Mutating an antibody Fv against ThiamineS protein

The target is ThiamineS protein from Geobacteraceae: MELDIALFAGLRCANPDLPCCGETGFRLEVPSGTTIRALRDMLGIDPAIPLLVMVNNHHEPEESVLRADDRVAMFPPIGGG

The starting antibody Fv is: VH: EVQLQQSGPELVQPGASVKISCKTSGYTYKYGIIHWVKQSHGKSLEWIGGIDNYFGNASYKQSFKDKATLTVDKSSSTAYMELNSLTSEDSAVYYCATRGFAYWGQGTLVTVSA VL: DILLTQSPAILSVSPGERVSFSCRASQSVDDKLHWFQQRINGSPRLLIEYASELASGIPSRFSGSGSGTDFTLTINSVESEDIADYYCQQRRGELWTFGSGTKLEIK

Predicted structure:
Amino acid sequence: MELDIALFAGLRCANPDLPCCGETGFRLEVPSGTTIRALRDMLGIDPAIPLLVMVNNHHEPEESVLRADDRVAMFPPIGGG
Amino acid sequence: EVQLQQSGPELVQPGASVKISCKTSGYTYKYGIIHWVKQSHGKSLEWIGGIDNYFGNASYKQSFKDKATLTVDKSSSTAYMELNSLTSEDSAVYYCATRGFAYWGQGTLVTVSA
Amino acid sequence: DILLTQSPAILSVSPGERVSFSCRASQSVDDKLHWFQQRINGSPRLLIEYASELASGIPSRFSGSGSGTDFTLTINSVESEDIADYYCQQRRGELWTFGSGTKLEIK
């Protein structure tokens, strides 16, 4: 499935094995059933950093399962959204 | 350079099964998805399904759920598609593709004898 | 399923001419429409992603436009190597489909 991803306030895709590495706005193909937590792992974002994650403009917990075409926005703790 | 190498052509009898391989070389995504596509002679392309090499989960087009089984061997960077209960309607070229369909295998011709 | 209808089935043009391929979706696919070239005995080759984004290594004479249900692939100046079948693909949701194809012939 494909997702639209936006990273804010200095967050970047940090996984050198992905075509998104170094980017803040991109589309990414992920396995069906990918959770927000799994997506964070794919992007290489430090799991110790608390994030605000918005899916289609709604706050979602890390356990939430993403759906095809979801728009995912990630903010560090001081970001607004 | 990313390359997908598929197994050679298959001539099989009705009711048999066939297993097609697709080996990736050049690099491997930890989160890569291998897609499979059917092209019957003189017809368009049909998406069969895809399998990820991170969770090993497969997704299928509904019409192929009982026909195809997708698997992956992470240690050899090889994806497989098994087609069961073959009929003449399964005669086609089968492709694997990855990275948003940017890379395609050379195709595997499957011919089911009458 | 989202049906993709390509028209015409065959395009015949002279070298150096501009040609356009049409793809119509039965329902909106937003910008999630992609274009492929397939030469005789070849594998499909990605040309355009997300309606208008030129794929890596594709000549600039190829371009795409449209959104929603109506999409166009354009070759600005056709070359002999462009003799091929052309397919659109939609990747909205989880049920992905290809169009019926348009054959390009060079006079």
């Amino acid at each position: 499935m494909e997702l639209d991803i936006a990273l804010f306030a200095g967050l970047r895709c940090a996984n050198p094995d992905l075509p998104c590495c170094g980017e803040t706005g991109f589309r990414l193909e992920v396995p069906s059933g990918t959770t927000i937590r799994a997506l964070r792992d794919m992007l290489g974002i430090d799991p110790a950093i608390p994030l605000l994650v918005m899916v289609n403009n709604h706050h979602e917990p890390e356990e939430s399962v993403l759906r095809a075409d979801d728009r995912v926005a990630m903010f560090p703790p001081i970001g607004g959204g | 350079e990313v390359q997908l190498q598929q197994s050679g052509p298959e001539l099989v009898q009705p009711g048999a099964s066939v297993k097609i391989s697709c080996k990736t070389s050049g690099y491997t995504y930890k989160y890569g998805i291998i897609h499979w596509v059917k092209q019957s002679h003189g017809k368009s392309l049909e998406w069969i399904g895809g399998i990820d090499n991170y969770f090993g989960n497969a997704s299928y087009k509904q019409s192929f759920k009982d026909k195809a089984t997708l698997t992956v061997d992470k240690s050899s960077s090889t994806a497989y598609m098994e087609l069961n209960s073959l009929t003449s309607e399964d005669s086609a070229v089968y492709y694997c593709a990855t990275r948003g369909f940017a890379y395609w295998g050379q195709g595997t011709l499957v011919t089911v004898s009458a | 399923d989202i049906l993709l209808t390509q028209s015409p089935a065959i395009l015949s043009v002279s070298p150096g001419e501009r040609v356009s391929f049409s793809c119509r979706a039965s329902q909106s696919v937003d910008d999630k429409l992609h274009w492929f070239q397939q030469r005789i005995n070849g594998s499909p080759r990605l040309l355009i992603e997300y309606a208008s984004e030129l794929a890596s290594g594709i000549p600039s004479r190829f371009s795409g436009s449209g959104s929603g249900t109506d999409f166009t692939l354009t070759i600005n100046s056709v070359e002999s190597e462009d003799i091929a079948d052309y397919y659109c693909q939609q990747r909205r949701g989880e049920l992905w489909t290809f169009g019926s194809g348009t054959k390009l012939e060079i006079k």

All structures and changes in binding here are predictions, not measurements.

1. What happens to binding in the H:I34V/H:N57G/L:E94D variant, where H: and L: mark the binder's heavy and light chains, each numbered sequentially? It likely drops sharply, so the starting design remains the reference, the best so far. In the reference, H:I34 has no stable contact, H:N57 grazes target S32, and L:E94 grazes target S32 and A68. The variant cannot be placed reliably on the target, and these sparse contacts do not explain why.

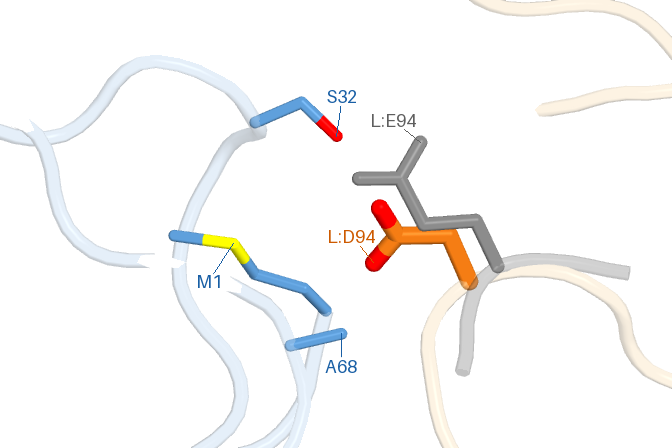
L:E94D is overlaid on the reference pose, with the old side chain gray, the new one orange, and target M1, S32 and A68 blue. The close-ups each come from a single predicted structure, whose polar contacts are dashed; the text goes by what most predictions agree on, which may be fewer bonds.

2. Should we worry about binding with H:Y29F/H:I33K/L:K32R? Yes, it is predicted to worsen greatly. In the reference, H:Y29 rests on target D17, L18 and P19, H:I33 covers target E29, V30 and P31, and L:K32 forms salt bridges with target D4 and D69. No dependable complex emerges for the variant. Burying a charge in place of H:I33 could be costly, but that mutation is not tested alone.

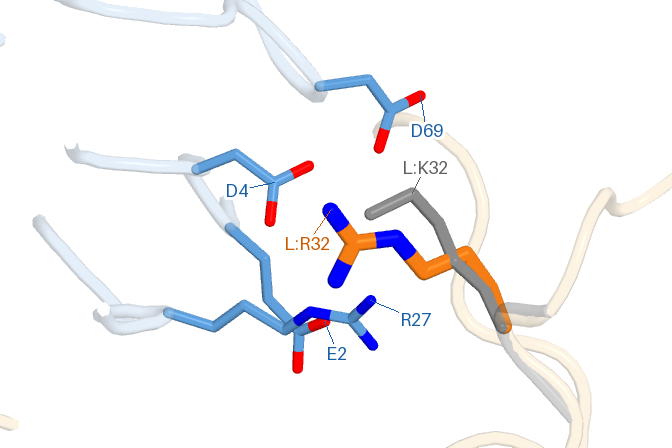
L:K32R is overlaid on the reference pose near target E2, D4, R27 and D69.

3. Does H:I33F/H:S59L/H:R99Y weaken or strengthen association with the target? It is predicted to weaken it greatly. H:F33 keeps target E29 but loses V30 and P31, and H:L59 gives up the serine's hydrogen bond to target S32. H:Y99 meets target P19 as the arginine does. A rigid ring may fit less well than the branched H:I33, though any of the mutations could contribute.

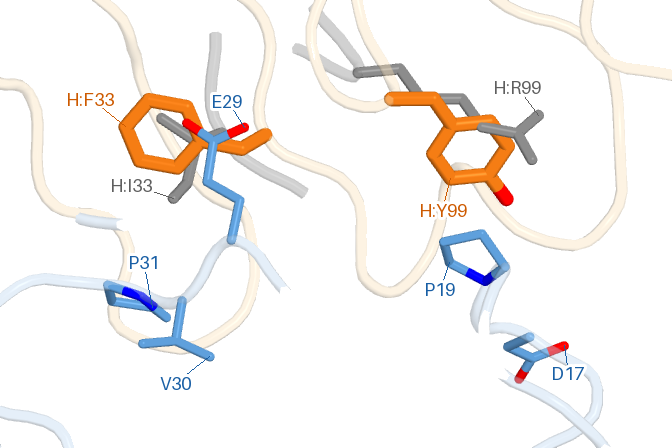
H:I33F and H:R99Y appear with target P19, E29, V30 and P31.

4. What happens to binding with H:Y29F/H:G100S/L:E94L? It likely falls steeply. The mutations remove the hydroxyl from the ring lying on target D17 to P19, add a side chain beside target E29, and put a hydrophobic residue near target S32 and A68. The variant's binding mode is too uncertain to single out a cause.

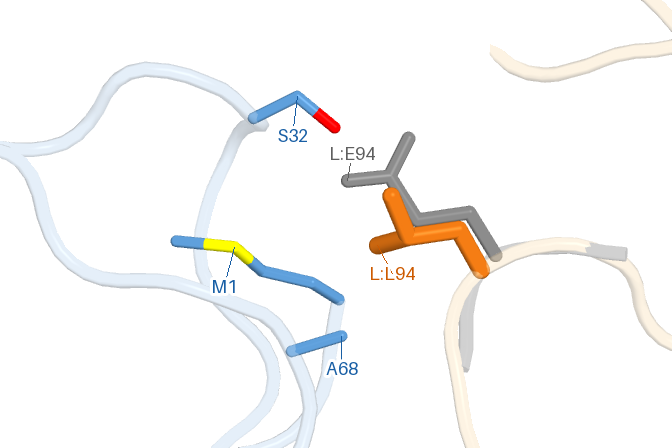
L:E94L is overlaid on the reference pose near target M1, S32 and A68.

5. Is H:Y29F alone a cause for concern? No, it is predicted to enhance binding, and the variant becomes the reference. Unlike the tyrosine, H:F29 has no lasting contact with the target. Instead, H:T28 gains packing and a hydrogen bond with target D17, and H:Y54 settles against target M42, perhaps because the loops shift. This suggests that the accompanying mutations drive the losses in trials 2 and 4.

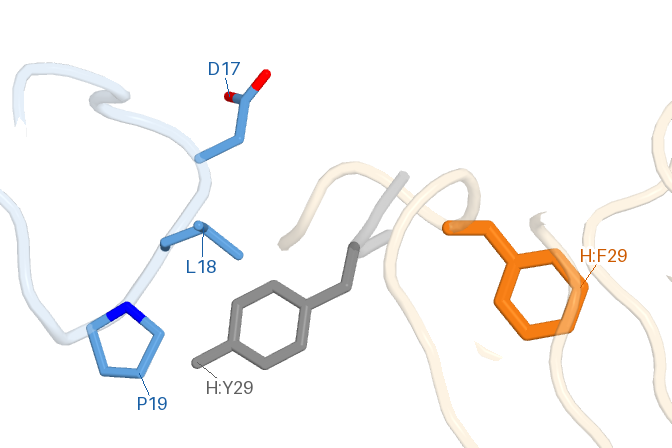
H:Y29F appears with target D17, L18 and P19.

6. Does H:D52Y weaken or strengthen the association? It is expected to weaken it severely. The short H:D52 sits against target P31, and with tyrosine there the binder finds no convincing placement. The ring may be too large for this space, or the aspartate may help shape its loop.

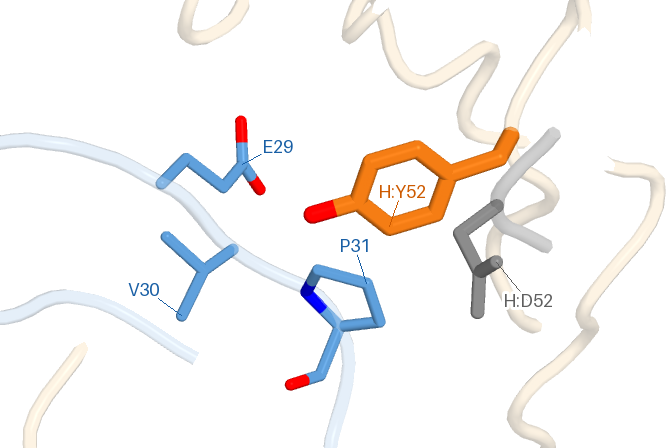
H:D52Y appears with target E29, V30 and P31.

7. What happens to binding in the H:T28V/H:G100Q/H:A102K variant? It likely goes up, and all three mutations enter the reference. Where glycine only brushes target E29, H:Q100 packs against it and forms hydrogen bonds involving both residues' backbones. Neighboring H:R99 now bonds to the backbone of target E29 and reaches L28. H:V28 still touches target D17 but cannot hydrogen-bond through its side chain, and position H:102 stays out of contact. The gains around target E29 plausibly outweigh that lost bond, along with H:I33's lost contact with target P31 and L:E94's lost bond to target S32.

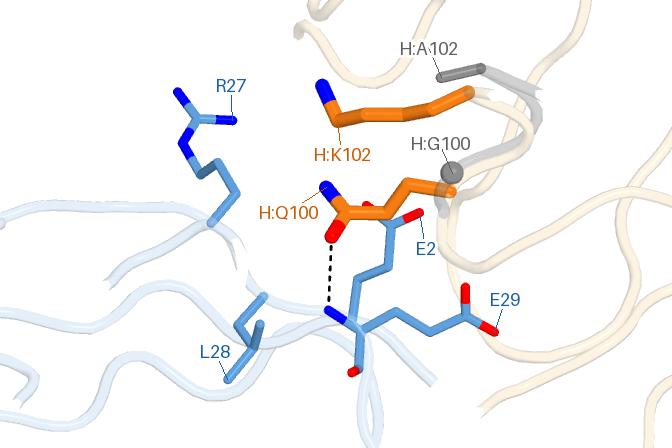
H:G100Q and H:A102K appear with target E2, R27, L28 and E29.

8. Should we worry about H:Y31W/H:R99I/L:Y50P? Yes, binding is predicted to worsen. H:W31 keeps target M42 but loses D17 and L18, while H:I99 retains only target P19. L:P50 gives up the tyrosine's hydrogen bond to target E2 and its packing against R27. H:Q100 trades its bonds to target E29 for bonds to E2 and the R27 backbone, which may partly compensate, but H:Y54 also loses its bond to target D41.

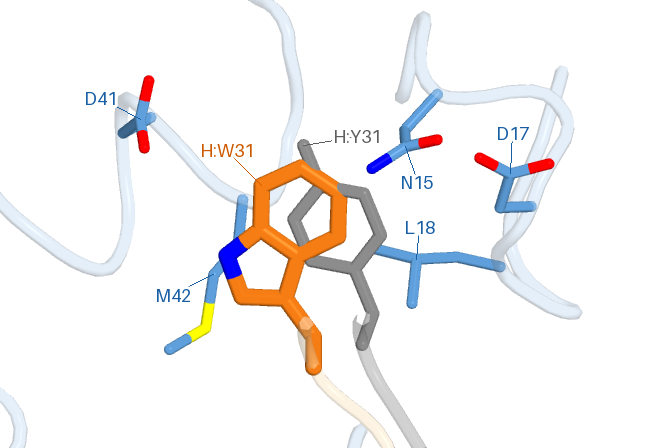
H:Y31W appears with target N15, D17, L18, D41 and M42.

9. Does H:V28T/H:G32A/L:E94D weaken or strengthen the association? It is predicted to strengthen it, making this the reference. Threonine resembles valine in shape, but its hydroxyl restores the hydrogen bond to target D17. H:A32, like the glycine, makes no stable contact, and L:D94 skims target M1 and A68 instead of S32 and A68. The recovered bond is a plausible explanation, though it is not isolated from the other changes.

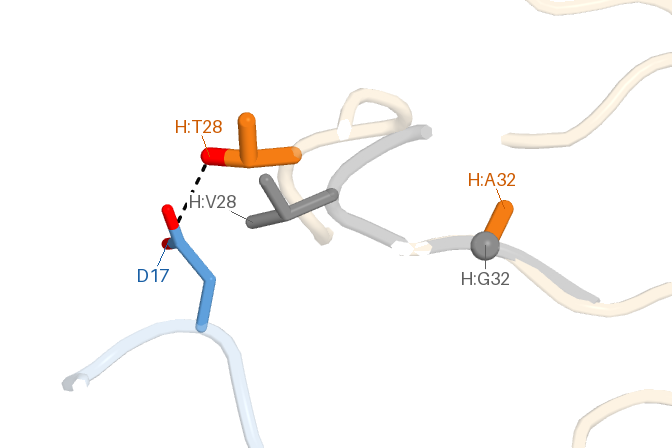
H:V28T and H:G32A appear with target D17.

10. What happens to binding with H:Y31R/H:F55Y/H:N57R? It likely goes far down. H:R31 makes a salt bridge with target D41 but abandons the tyrosine's packing across N15, D17, L18 and M42. H:F55 lies on target P31 and M42, whereas H:Y55 only grazes A38 and M42. H:R57 gains a bond to the backbone of target S32, yet H:T28 and H:Y54 lose theirs to target D17 and D41. The new polar contacts seem a poor exchange for broad aromatic packing.

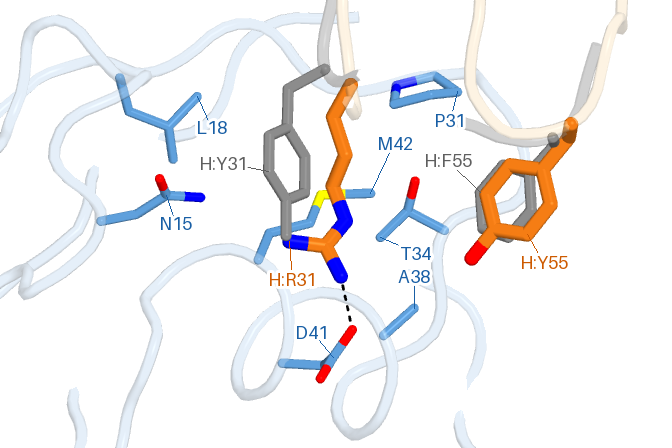
H:Y31R and H:F55Y appear with target N15, L18, P31, A38, D41 and M42.

11. Is the reversion H:Q100G a cause for concern? Yes, binding is expected to weaken. Glycine loses the packing against target L28 and E29 and the hydrogen bonds to E29. H:R99 and L:W96 also lose their hold on that glutamate. Although H:Y31 gains a bond to target N15 and H:I33 regains target P31, this single mutation supports a role for the glutamine in the gain of trial 7.

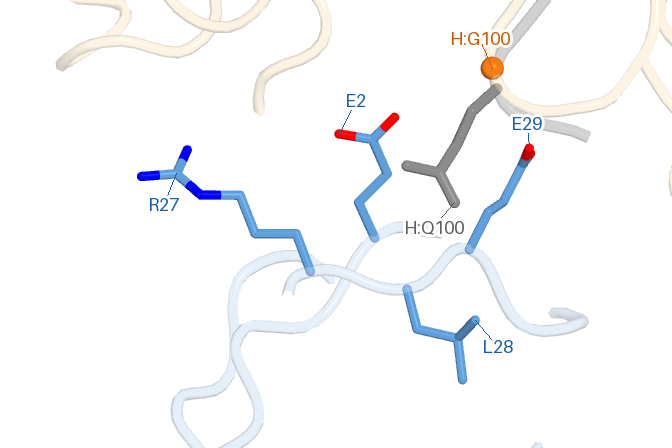
H:Q100G appears with target E2, R27, L28 and E29.

12. Does H:R99I weaken or strengthen the association? It is predicted to weaken it greatly. Isoleucine still meets target P19 but loses L28 and the bond to the E29 backbone. H:Q100 and H:Y54 each lose a hydrogen bond, and H:F55 leaves target M42, despite new packing elsewhere on target P31 and E2. Arginine's length and polar tip may help seat the surrounding loops.

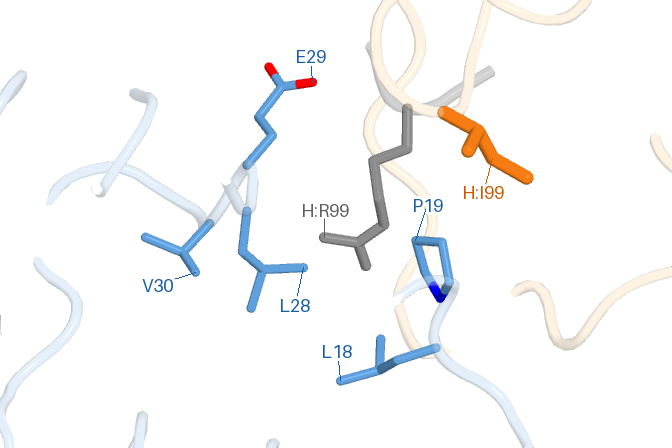
H:R99I appears with target L18, P19, L28, E29 and V30.

13. What happens to binding with H:Y31L/L:D31A/L:R92G? It likely drops a long way. The smaller H:L31 keeps target L18 and M42 but loses N15 and D17. L:A31 forfeits the salt bridge to target R27, although L:E53 forms one instead. Position L:92 hardly meets target D69 before or after. H:R99 also loses its bond to the target E29 backbone, so the cost may be spread across the interface.

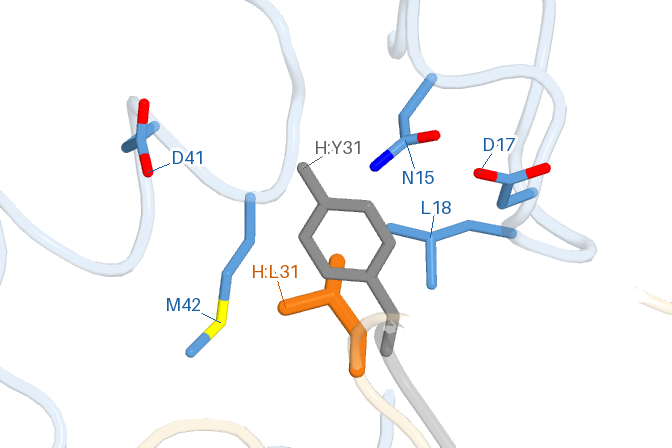
H:Y31L appears with target N15, D17, L18, D41 and M42.

14. Should we worry about H:R99G/L:R91F/L:R92L? Yes, predicted binding is far worse. Glycine removes the side chain that spans target P19 and L28, and phenylalanine cannot reproduce L:R91's salt bridge with target E2. L:R92 has only a glancing contact with target D69 to lose. Taking three arginines away from an acidic surface is plausibly unfavorable, but there is no reliable structure of the variant to check.

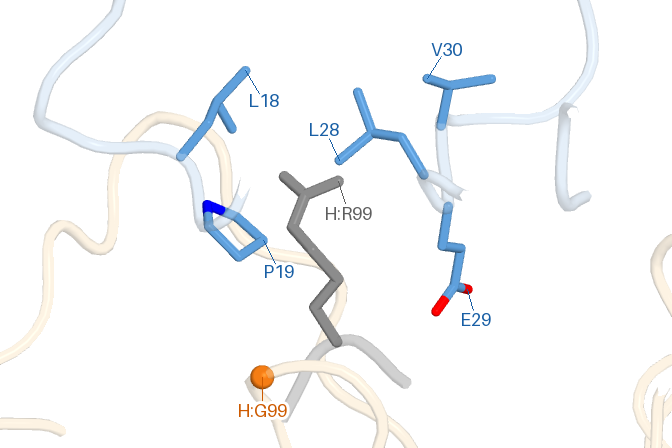
H:R99G is overlaid on the reference pose near target P19, L28 and E29.

15. Does H:I33Y/H:H35S/H:Y54W weaken or strengthen the association? It is expected to weaken it sharply. In the reference, H:I33 lies against target E29 and V30, H:H35 hydrogen-bonds to target E29, and H:Y54 bonds to target D41 while touching M42. The variant has no clear docking arrangement. Tyrosine may crowd the target strand, serine may be too short to reach it, and tryptophan lacks the hydroxyl of H:Y54.

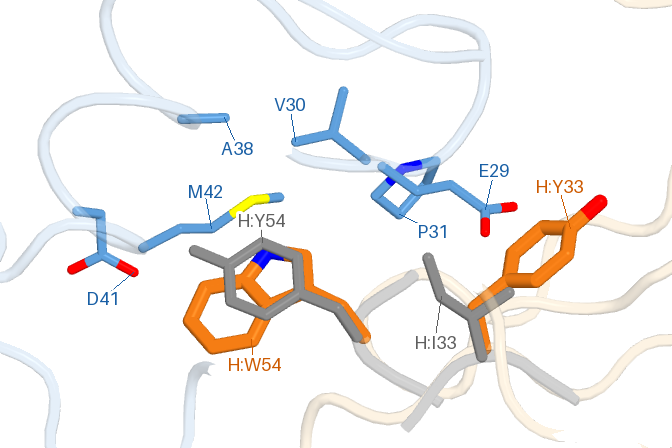
H:Y54W and H:I33Y are overlaid on the reference pose near target E29, V30, P31, D41 and M42.

16. What happens to binding with H:Y31H/L:K32R/L:R92E? It likely declines steeply. H:H31 bonds to target N15 and touches L18 but loses D17 and M42. L:R32 keeps the salt bridge to target D69 but not the one to D4. L:E92 puts a negative charge near target D69, probably repelling it. H:R99's bond to the target E29 backbone disappears as well.

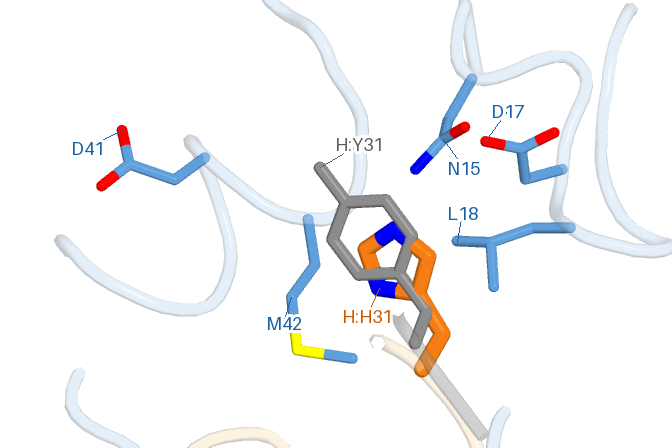
H:Y31H appears with target N15, D17, L18, D41 and M42.

17. Is H:R99Y alone a cause for concern? Yes, binding is predicted to worsen greatly. Like isoleucine, tyrosine keeps target P19 but loses L28 and the bond to the E29 backbone. H:Q100 also loses its bonds to target E29, and H:Y54 leaves target M42. Bulk and a hydroxyl apparently cannot replace arginine's flexible reach and charged tip.

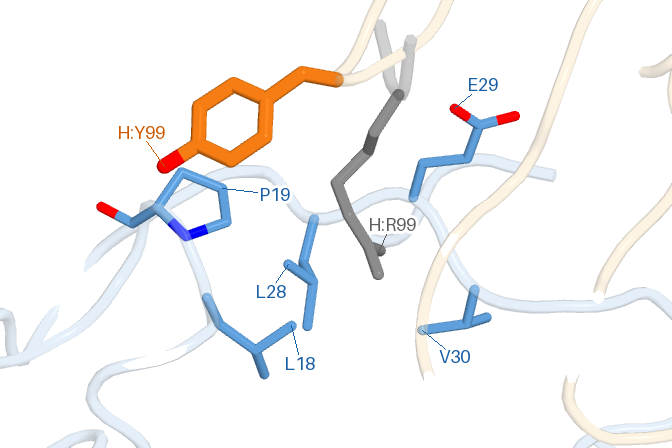
H:R99Y appears with target L18, P19, L28, E29 and V30.

The best design comes from trial 9 and carries H:Y29F/H:G32A/H:G100Q/H:A102K/L:E94D. It is predicted to bind far better than the start, with a confidently modelled interface.

Its sequence is: VH: EVQLQQSGPELVQPGASVKISCKTSGYTFKYAIIHWVKQSHGKSLEWIGGIDNYFGNASYKQSFKDKATLTVDKSSSTAYMELNSLTSEDSAVYYCATRQFKYWGQGTLVTVSA VL: DILLTQSPAILSVSPGERVSFSCRASQSVDDKLHWFQQRINGSPRLLIEYASELASGIPSRFSGSGSGTDFTLTINSVESEDIADYYCQQRRGDLWTFGSGTKLEIK

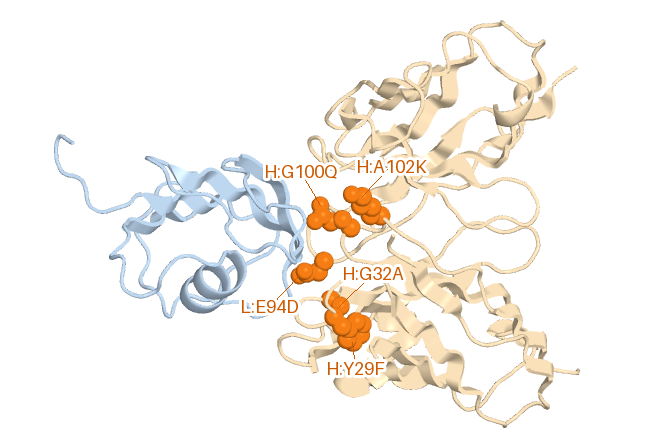
The final complex shows the target in pale blue, the binder in pale orange, and side chains that differ from the start as orange spheres.

The predictions favor a binder that grips the target strand around L28 and E29 with long polar side chains, H:R99 and H:Q100. They also prefer the small H:D52 to tyrosine beside target P31, and phenylalanine to tyrosine at H:29, apparently for an indirect effect. Single mutations support each of these choices.

The other preferences rest on contacts and combined mutations. H:I33, H:H35 and L:W96 supply packing and a hydrogen bond around target E29. Aromatic H:Y31, H:Y54 and H:F55 gather around target M42, while hydroxyl-bearing H:T28 and H:Y54 bond to target D17 and D41. The light chain provides complementary charges: L:D31 for target R27, L:K32 for target D4 and D69, and L:R91 for target E2, which L:Y50 also hydrogen-bonds.

The predictions disfavor replacing H:R99, putting a large ring at H:52, and combinations that add bulk or charge at H:33, replace H:Y31, or disturb the light chain's charge pairs. A new salt bridge or hydrogen bond is not enough when the surrounding contacts are lost.